The target is a HIRAN domain-containing protein from the zebra mussel, Dreissena polymorpha, possibly just one domain of it.

Target sequence: MKKIVIRNKQVVGMHHYGRRALELLSTYHVKLKPNNPYDSMAVAVFDGLRKIGTLKRDCAKAVNEISLNKGKSRYLLRPLEEPIVRNRRTGPQQTCAIAFKIDESDISMVTTTAQMHTCIYIKVMELK

The starting design is a 71-residue minibinder: SKDTEEFFDTLADYDAAGMKSGAGKKLKKKAVELFMKLNPGVSKKEAEELLSSKKFVSRLYIRYFFGEDVQ

In silico complex, binder last:
């Protein structure tokens, strides 16, 4: 198993959950919702059991395409910068990185898919 | 190593279950046992205190999953 880190993904909607920002030195969990009949591409961000935001639509699409059959895999999220407000209707937007584990046999396909979605930084790591 | 992978998988489940929840108690116990195995010289009390800290746990995740050192 290898670890993949993708960057330049945005979390939105934190204000709907009483937050202005995710904490820069904290990590969060990402949940895919393939069984959501209204939006199967929705990707939620959690602090423990509390939903605290969602991935921006283009980012959610990228994560779903990268996941393949990994909907129950552990996807960790780390904010990289303070949030910005680009649109008052959508509220704050915060750039994050997402990390997940992947089988070595899937690395080529996953990195190709991530590049198609303009992931700025892809890091493949081994555990020491 | 298998123990390192099992530790971080257990720790992720512990964090996702809510560190203060009842469901987290069994996961914390397993995470503590693995942490002590991976870090000889760490007491059970010390391990329990460290793994109760979201800040400490997040720093471990940033190092392990993201490959970044943080203060």
């Amino acid at each position: 198993m290898k670890k993949i880190v993708i960057r330049n993904k945005q979390v939105v909607g934190m204000h709907h959950y009483g937050r202005r920002a995710l904490e820069l030195l904290s990590t969060y969990h990402v949940k895919l919702k393939p069984n959501n009949p209204y939006d199967s591409m929705a990707v939620a961000v959690f602090d423990g059991l509390r939903k605290i935001g969602t991935l921006k639509r283009d980012c959610a699409k990228a994560v779903n395409e990268i996941s393949l059959n990994k909907g129950k895999s552990r996807y960790l999220l780390r904010p990289l910068e303070e949030p910005i407000v680009r649109n008052r209707r959508t509220g704050p937007q915060q750039t994050c990185a997402i990390a997940f584990k992947i089988d070595e046999s899937d690395i080529s396909m996953v990195t190709t898919t991530a590049q198609m979605h303009t992931c700025i930084y892809i890091k493949v790591m081994e555990l020491k | 190593s298998k123990d390192t992978e099992e530790f971080f998988d257990t720790l992720a489940d512990y964090d996702a279950a809510g560190m203060k929840s009842g469901a987290g108690k069994k996961l914390k116990k397993k995470a503590v046992e693995l942490f002590m195995k991976l870090n000889p010289g760490v007491s059970k009390k010390e391990a329990e205190e460290l793994l109760s800290s979201k800040k400490f746990v997040s720093r471990l995740y940033i190092r392990y999953f993201f490959g970044e050192d943080v203060q």

The site combines target strands, carrying Val5, His29, Leu76, Arg78 and Ala99, with loops carrying Leu25, Thr27 and Arg74. The binder faces it mainly with helices 1 and 4. All structures and outcomes here are computed rather than measured.

What follows from editing binder alanine 16 to lysine and tyrosine 64 to lysine? Ala16 rests on target His29, and Tyr64 on target Lys3 and Leu127.

Prediction: The pair is strongly unfavorable, leaving no reliable pose. Added positive charge may suit this lysine- and arginine-rich site poorly.

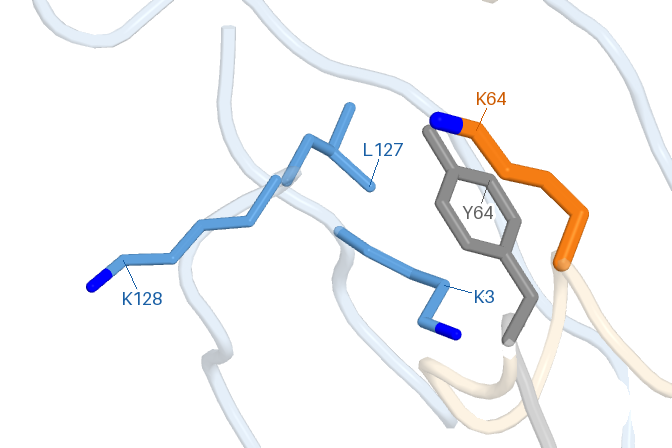
Tyrosine 64 to lysine near target Lys3 and Leu127, with the old side chain gray, the new one orange and target residues blue. Only one of the repeated predictions is pictured each time, with dashes for its possible hydrogen bonds; some don't hold up in repeat predictions, and the text doesn't count them.

How does the binder take glutamate 5 to aspartate, phenylalanine 66 to leucine and glutamate 68 to aspartate? Glu5 grazes target Lys101 and Leu127, Phe66 nestles among target Val5, Leu76 to Arg78 and Ala97 to Ala99, and Glu68 pairs with target Arg78.

Prediction: The variant scores far below the working design and cannot be placed confidently. Leucine may underfill the hydrophobic patch, or the shorter acids may fall short.

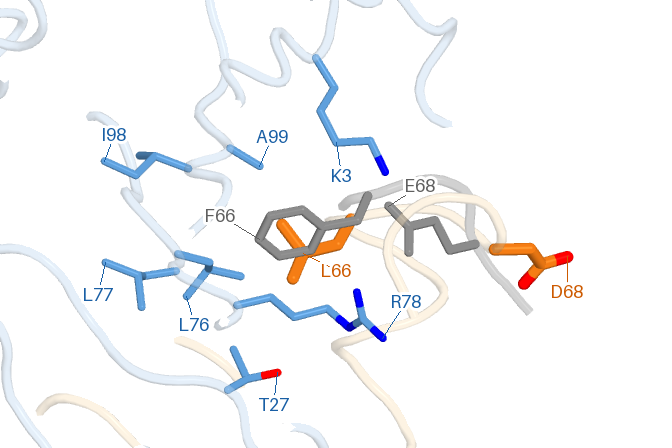
Phenylalanine 66 to leucine and glutamate 68 to aspartate, near target Leu76, Arg78 and Ala99.

What about phenylalanine 66 to arginine, glutamate 68 to glutamine and valine 70 to phenylalanine? The first two both meet target Arg78, while Val70 touches target Leu25.

Prediction: These edits are severely damaging, and the pose is uncertain. Adding a positive charge and removing a negative one beside Arg78 plausibly contributes.

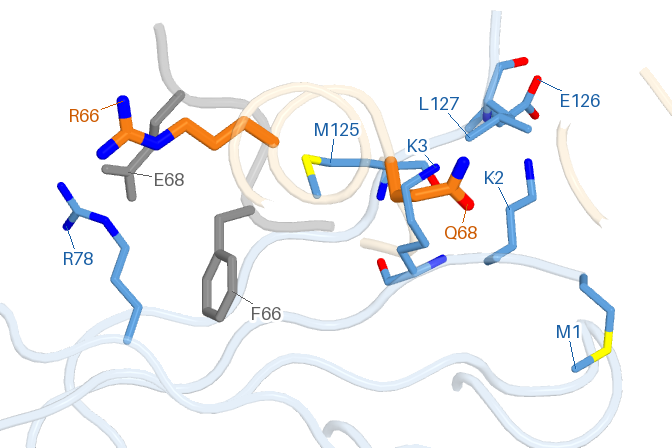
Phenylalanine 66 to arginine and glutamate 68 to glutamine, overlaid on the earlier pose near target Lys3 and Arg78.

Next, what of aspartate 9 to glutamine, aspartate 15 to threonine and phenylalanine 65 to isoleucine? Asp9 forms salt bridges with target Arg74 and Lys101, Asp15 hydrogen-bonds to target His29, and Phe65 lies against target Leu76 and Lys101.

Prediction: This is a much poorer binder, with no dependable pose. Losing either acid or the ring could be responsible.

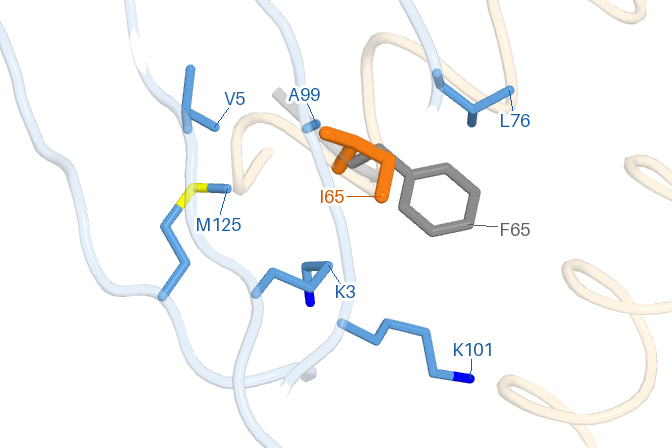
Phenylalanine 65 to isoleucine, overlaid on the earlier pose near target Leu76 and Lys101.

How do tyrosine 64 to histidine and phenylalanine 66 to valine fare? These neighbors cover target Lys3 and Leu127, and the patch around target Ala99, respectively.

Prediction: They are highly unfavorable together, and no clear pose emerges. Both side chains shrink, probably giving up buried surface.

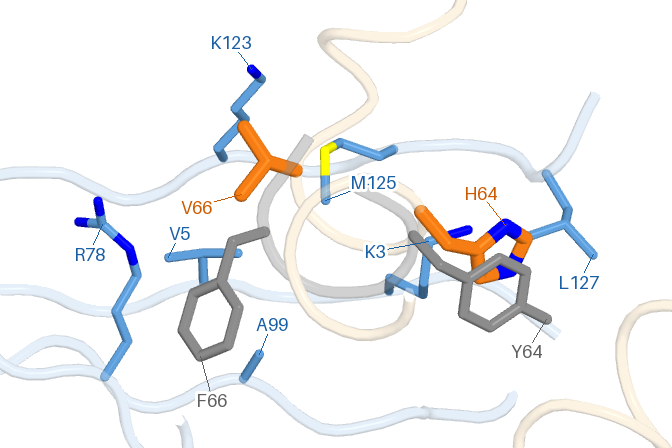
Tyrosine 64 to histidine and phenylalanine 66 to valine, overlaid on the earlier pose near target Lys3, Val5 and Ala99.

What happens with isoleucine 62 to phenylalanine and glutamine 71 to methionine? Ile62 contacts target Leu25, Thr27 and Arg78, while Gln71 has no lasting partner.

Prediction: The edits are tolerated, scoring about level, and the working design stays. Phe62 adds target Ser26 and Met71 reaches Arg78, but binder Val70 leaves Leu25, so gains and losses may cancel.

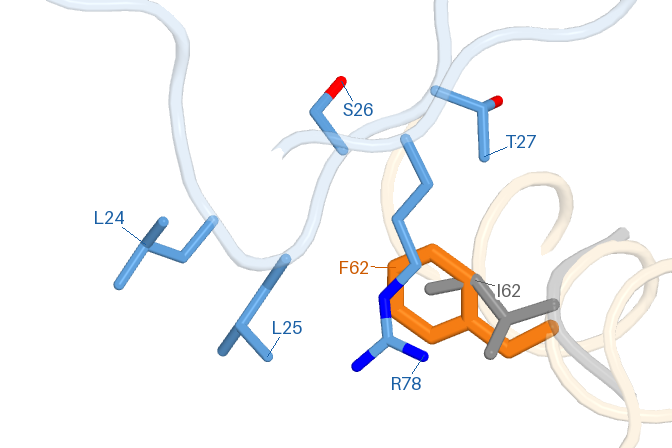
Isoleucine 62 to phenylalanine beside target Leu25, Ser26, Thr27 and Arg78.

And aspartate 13 to tryptophan, phenylalanine 66 to isoleucine and valine 70 to threonine? Asp13 pairs with target Arg74, Phe66 covers the strands around target Ala99, and Val70 meets target Leu25.

Prediction: The design scores far lower and lacks a trustworthy pose. Every replacement of Phe66 has accompanied a steep drop, suggesting the ring matters, though none was made alone.

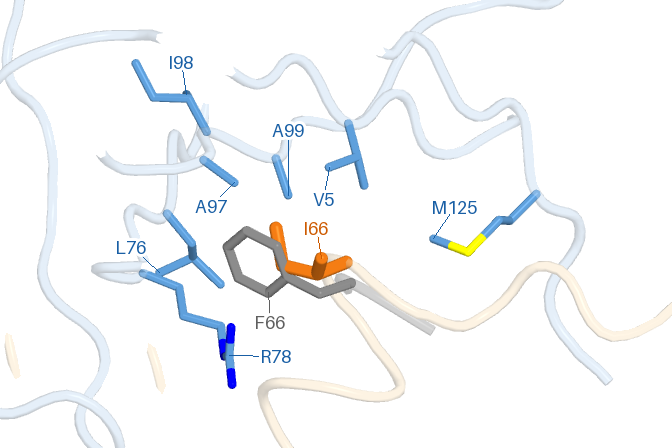
Phenylalanine 66 to isoleucine, overlaid on the earlier pose near target Val5, Leu76 and Ala99.

What comes of aspartate 13 to proline with tyrosine 61 to phenylalanine? Asp13 has its salt bridge to target Arg74, and Tyr61 sits on target Thr27 and Leu76.

Prediction: This is a far better binder and becomes the working design. Phe61 keeps the same partners, Pro13 merely leans on Arg74, and binder Asp9 loses its bridge to that arginine. The contacts do not explain the gain, though shedding a hydroxyl could make ring 61 easier to bury.

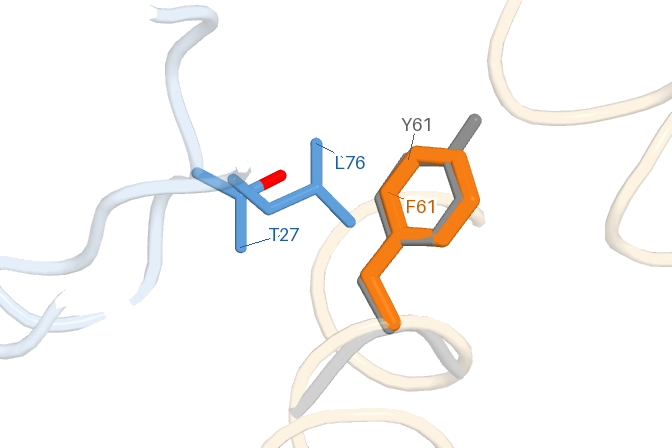
Tyrosine 61 to phenylalanine against target Thr27 and Leu76.

Where do lysine 54 to tyrosine and isoleucine 62 to glutamine lead? Lys54 pairs with target Asp47 and hydrogen-bonds to the target's Thr27 backbone, while Ile62 touches target Leu25, Thr27 and Arg78.

Prediction: The step is very damaging, with no settled pose. It removes a charge pair and makes a hydrophobic contact polar, and either could be costly.

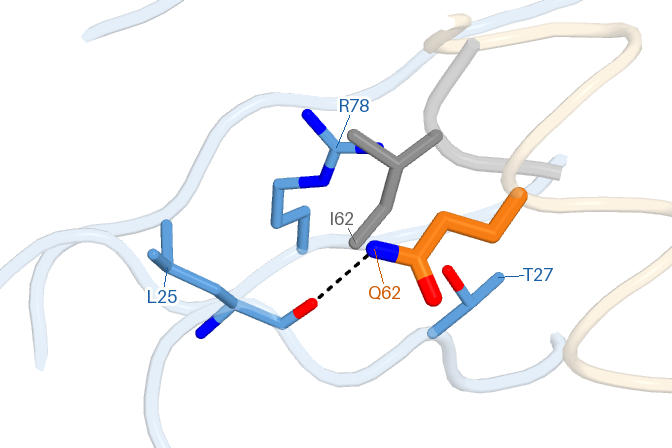
Isoleucine 62 to glutamine near target Leu25, Thr27 and Arg78.

What is the effect of proline 13 to aspartate, leucine 38 to valine and phenylalanine 65 to tyrosine? Pro13 touches target Arg74, Leu38 in helix 2 makes no regular target contact, and Phe65 meets target Leu76 and Lys101.

Prediction: The combination is favorable, and all three edits enter the working design. Asp13 and Asp9 regain their bridges to Arg74, Tyr65 adds target Ala99, and Val38 stays off the interface. Restored charge pairing or broader packing may help. Improving without the proline also points to Phe61 as the source of the earlier gain.

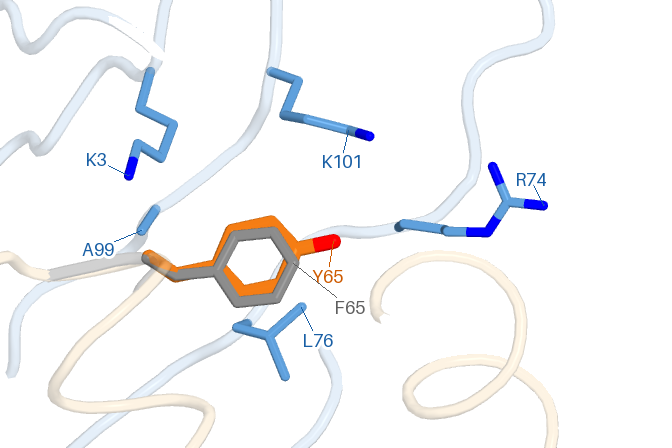
Phenylalanine 65 to tyrosine beside target Leu76, Ala99 and Lys101.

How about aspartate 15 to glutamate and serine 58 to threonine? Asp15 hydrogen-bonds to target His29, while Ser58 touches target Ser26 and hydrogen-bonds to target Thr27, including its backbone.

Prediction: The result scores far below the working design. Glu15 still bonds to His29 but approaches the like-charged target Asp47. Thr58 keeps only Ser26, and binder Lys54 and Phe61 also lose Thr27. Repulsion and crowding by the added methyl are both plausible causes.

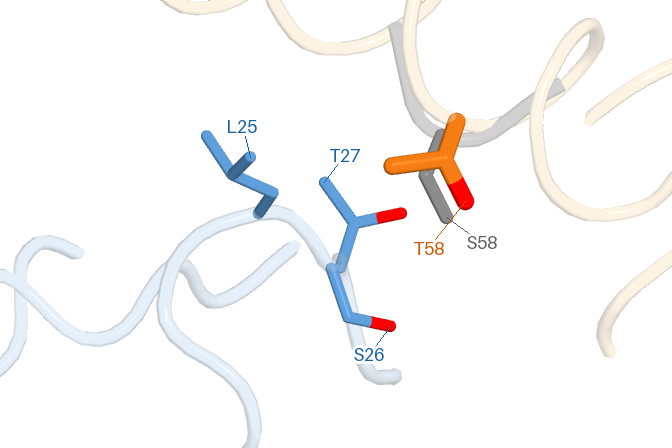
Serine 58 to threonine beside target Leu25, Ser26 and Thr27.

What do alanine 12 to lysine, alanine 17 to valine and tyrosine 65 to methionine bring? Ala12 touches target Arg74, Ala17 brushes target Leu49, and Tyr65 covers target Leu76, Ala99 and Lys101.

Prediction: This is a poorer binder. Lys12 adds Leu76, Val17 changes little, and Met65 trades Lys101 for target Lys3. Binder Ala16 reaches Arg74 but Asp9 loses it, perhaps because the new lysine disturbs their pairing.

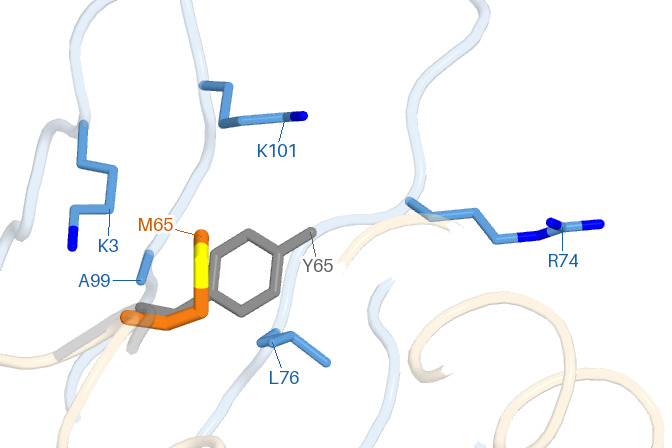
Tyrosine 65 to methionine near target Lys3, Leu76, Ala99 and Lys101.

How does the design respond to aspartate 15 to methionine and tyrosine 64 to valine? Asp15 engages target His29. Tyr64 rests on target Lys3 and Leu127, with a backbone hydrogen bond to Lys3.

Prediction: The edits are unfavorable. Met15 swaps His29 for target Thr27, and Val64 retains only the backbone bond. Binder Lys54 loses Thr27 and Phe66 loses target Val5. New contacts from binder Tyr65 to Lys3 and Gly67 to target Lys123 apparently fail to compensate.

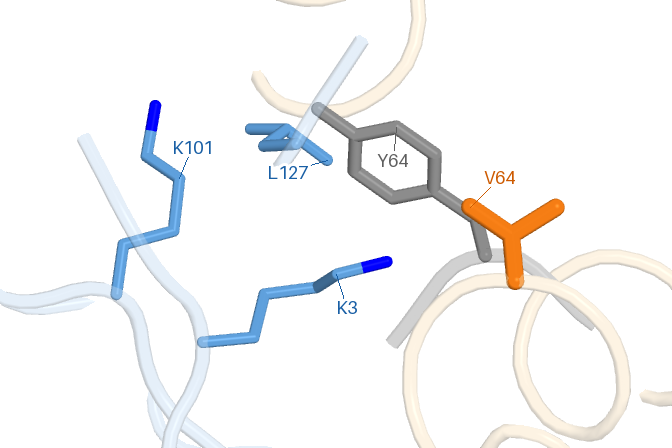
Tyrosine 64 to valine near target Lys3 and Leu127.

What about alanine 16 to proline, alanine 17 to glutamine and arginine 59 to tyrosine? Ala16 lies on target His29, while Ala17 and Arg59 only skim target Leu49 and Leu25, respectively.

Prediction: The step is heavily damaging. Pro16 and Tyr59 hold no steady contact, and Gln17 still skims Leu49. Binder Asp15 loses His29, although Ala12 gains a backbone bond there. Proline may distort this part of helix 1.

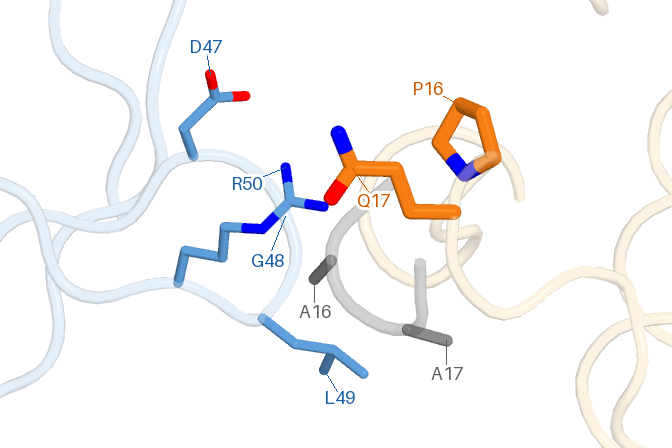
Alanine 16 to proline and alanine 17 to glutamine near target Asp47 and Leu49, with the old binder overlaid on the new pose.

What results from tyrosine 64 to methionine and tyrosine 65 to serine? Together these rings span target Lys3, Leu127, Leu76, Ala99 and Lys101.

Prediction: The variant scores far lower, with no convincing pose. Removing both rings probably strips away too much packing surface.

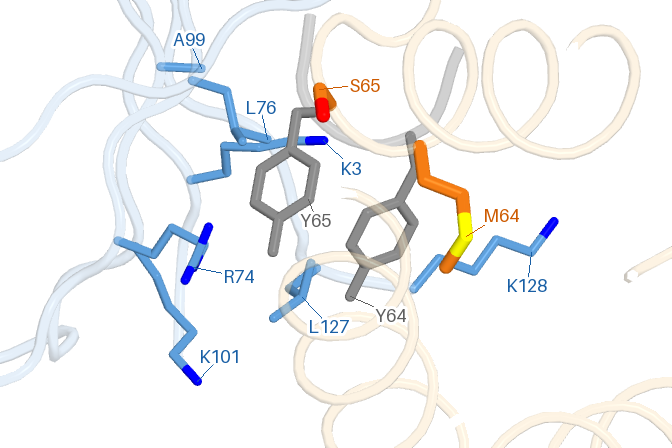
Tyrosine 64 to methionine and tyrosine 65 to serine, near target Lys3, Leu76 and Leu127.

How do glutamate 5 to tyrosine and phenylalanine 61 to tyrosine play out? Glu5 touches target Leu127, and Phe61 sits on target Thr27 and Leu76.

Prediction: This is a much poorer binder. Both tyrosines keep those partners, but binder Asp9 loses its packing and backbone bond with target Arg74, and Tyr65 loses target Ala99. The drop fits a preference for phenylalanine at 61, though the edit at 5 may share the blame.

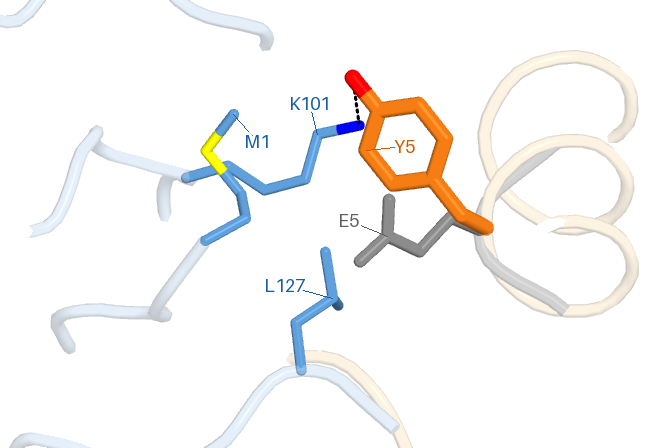
Glutamate 5 to tyrosine near target Met1, Lys101 and Leu127.

The best design overall comes from step 10. It carries leucine 38 to valine, tyrosine 61 to phenylalanine and phenylalanine 65 to tyrosine, and is a far better predicted binder than the start, with a confidently modelled interface.

Final sequence: SKDTEEFFDTLADYDAAGMKSGAGKKLKKKAVELFMKVNPGVSKKEAEELLSSKKFVSRLFIRYYFGEDVQ

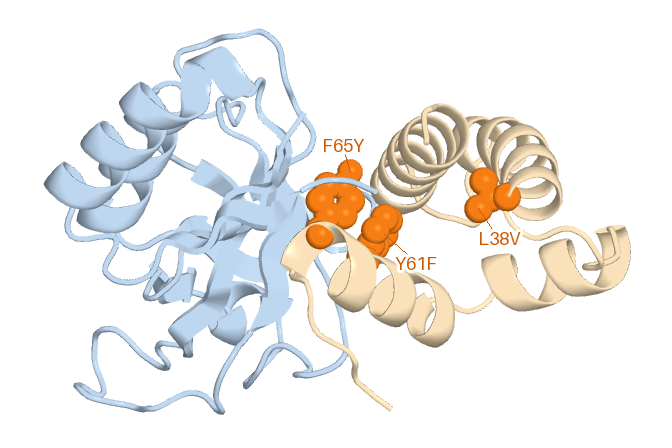
The final complex, with the target pale blue, the binder pale orange and side chains differing from the start as orange spheres.

Although edits always came in groups, the predictions favor an aromatic face on binder helix 4: Phe61 against target Thr27 and Leu76, Tyr64 over target Lys3 and Leu127, Tyr65 across target Leu76 to Lys101, and Phe66 on the patch around target Val5 and Ala99. Binder position 62 appears to suit a hydrophobic side chain, either isoleucine or phenylalanine.

Around that core, they favor binder acids at 9, 13 and 68 facing target Arg74, Lys101 and Arg78, and the short Asp15 at target His29. Binder Lys54 and the small Ser58 supply hydrogen bonds to target Thr27. They argue against replacing the rings with smaller or charged side chains, restoring the hydroxyl at 61, adding positive charge near the target's basic residues, reaching an acid toward target Asp47, or placing proline at binder position 16.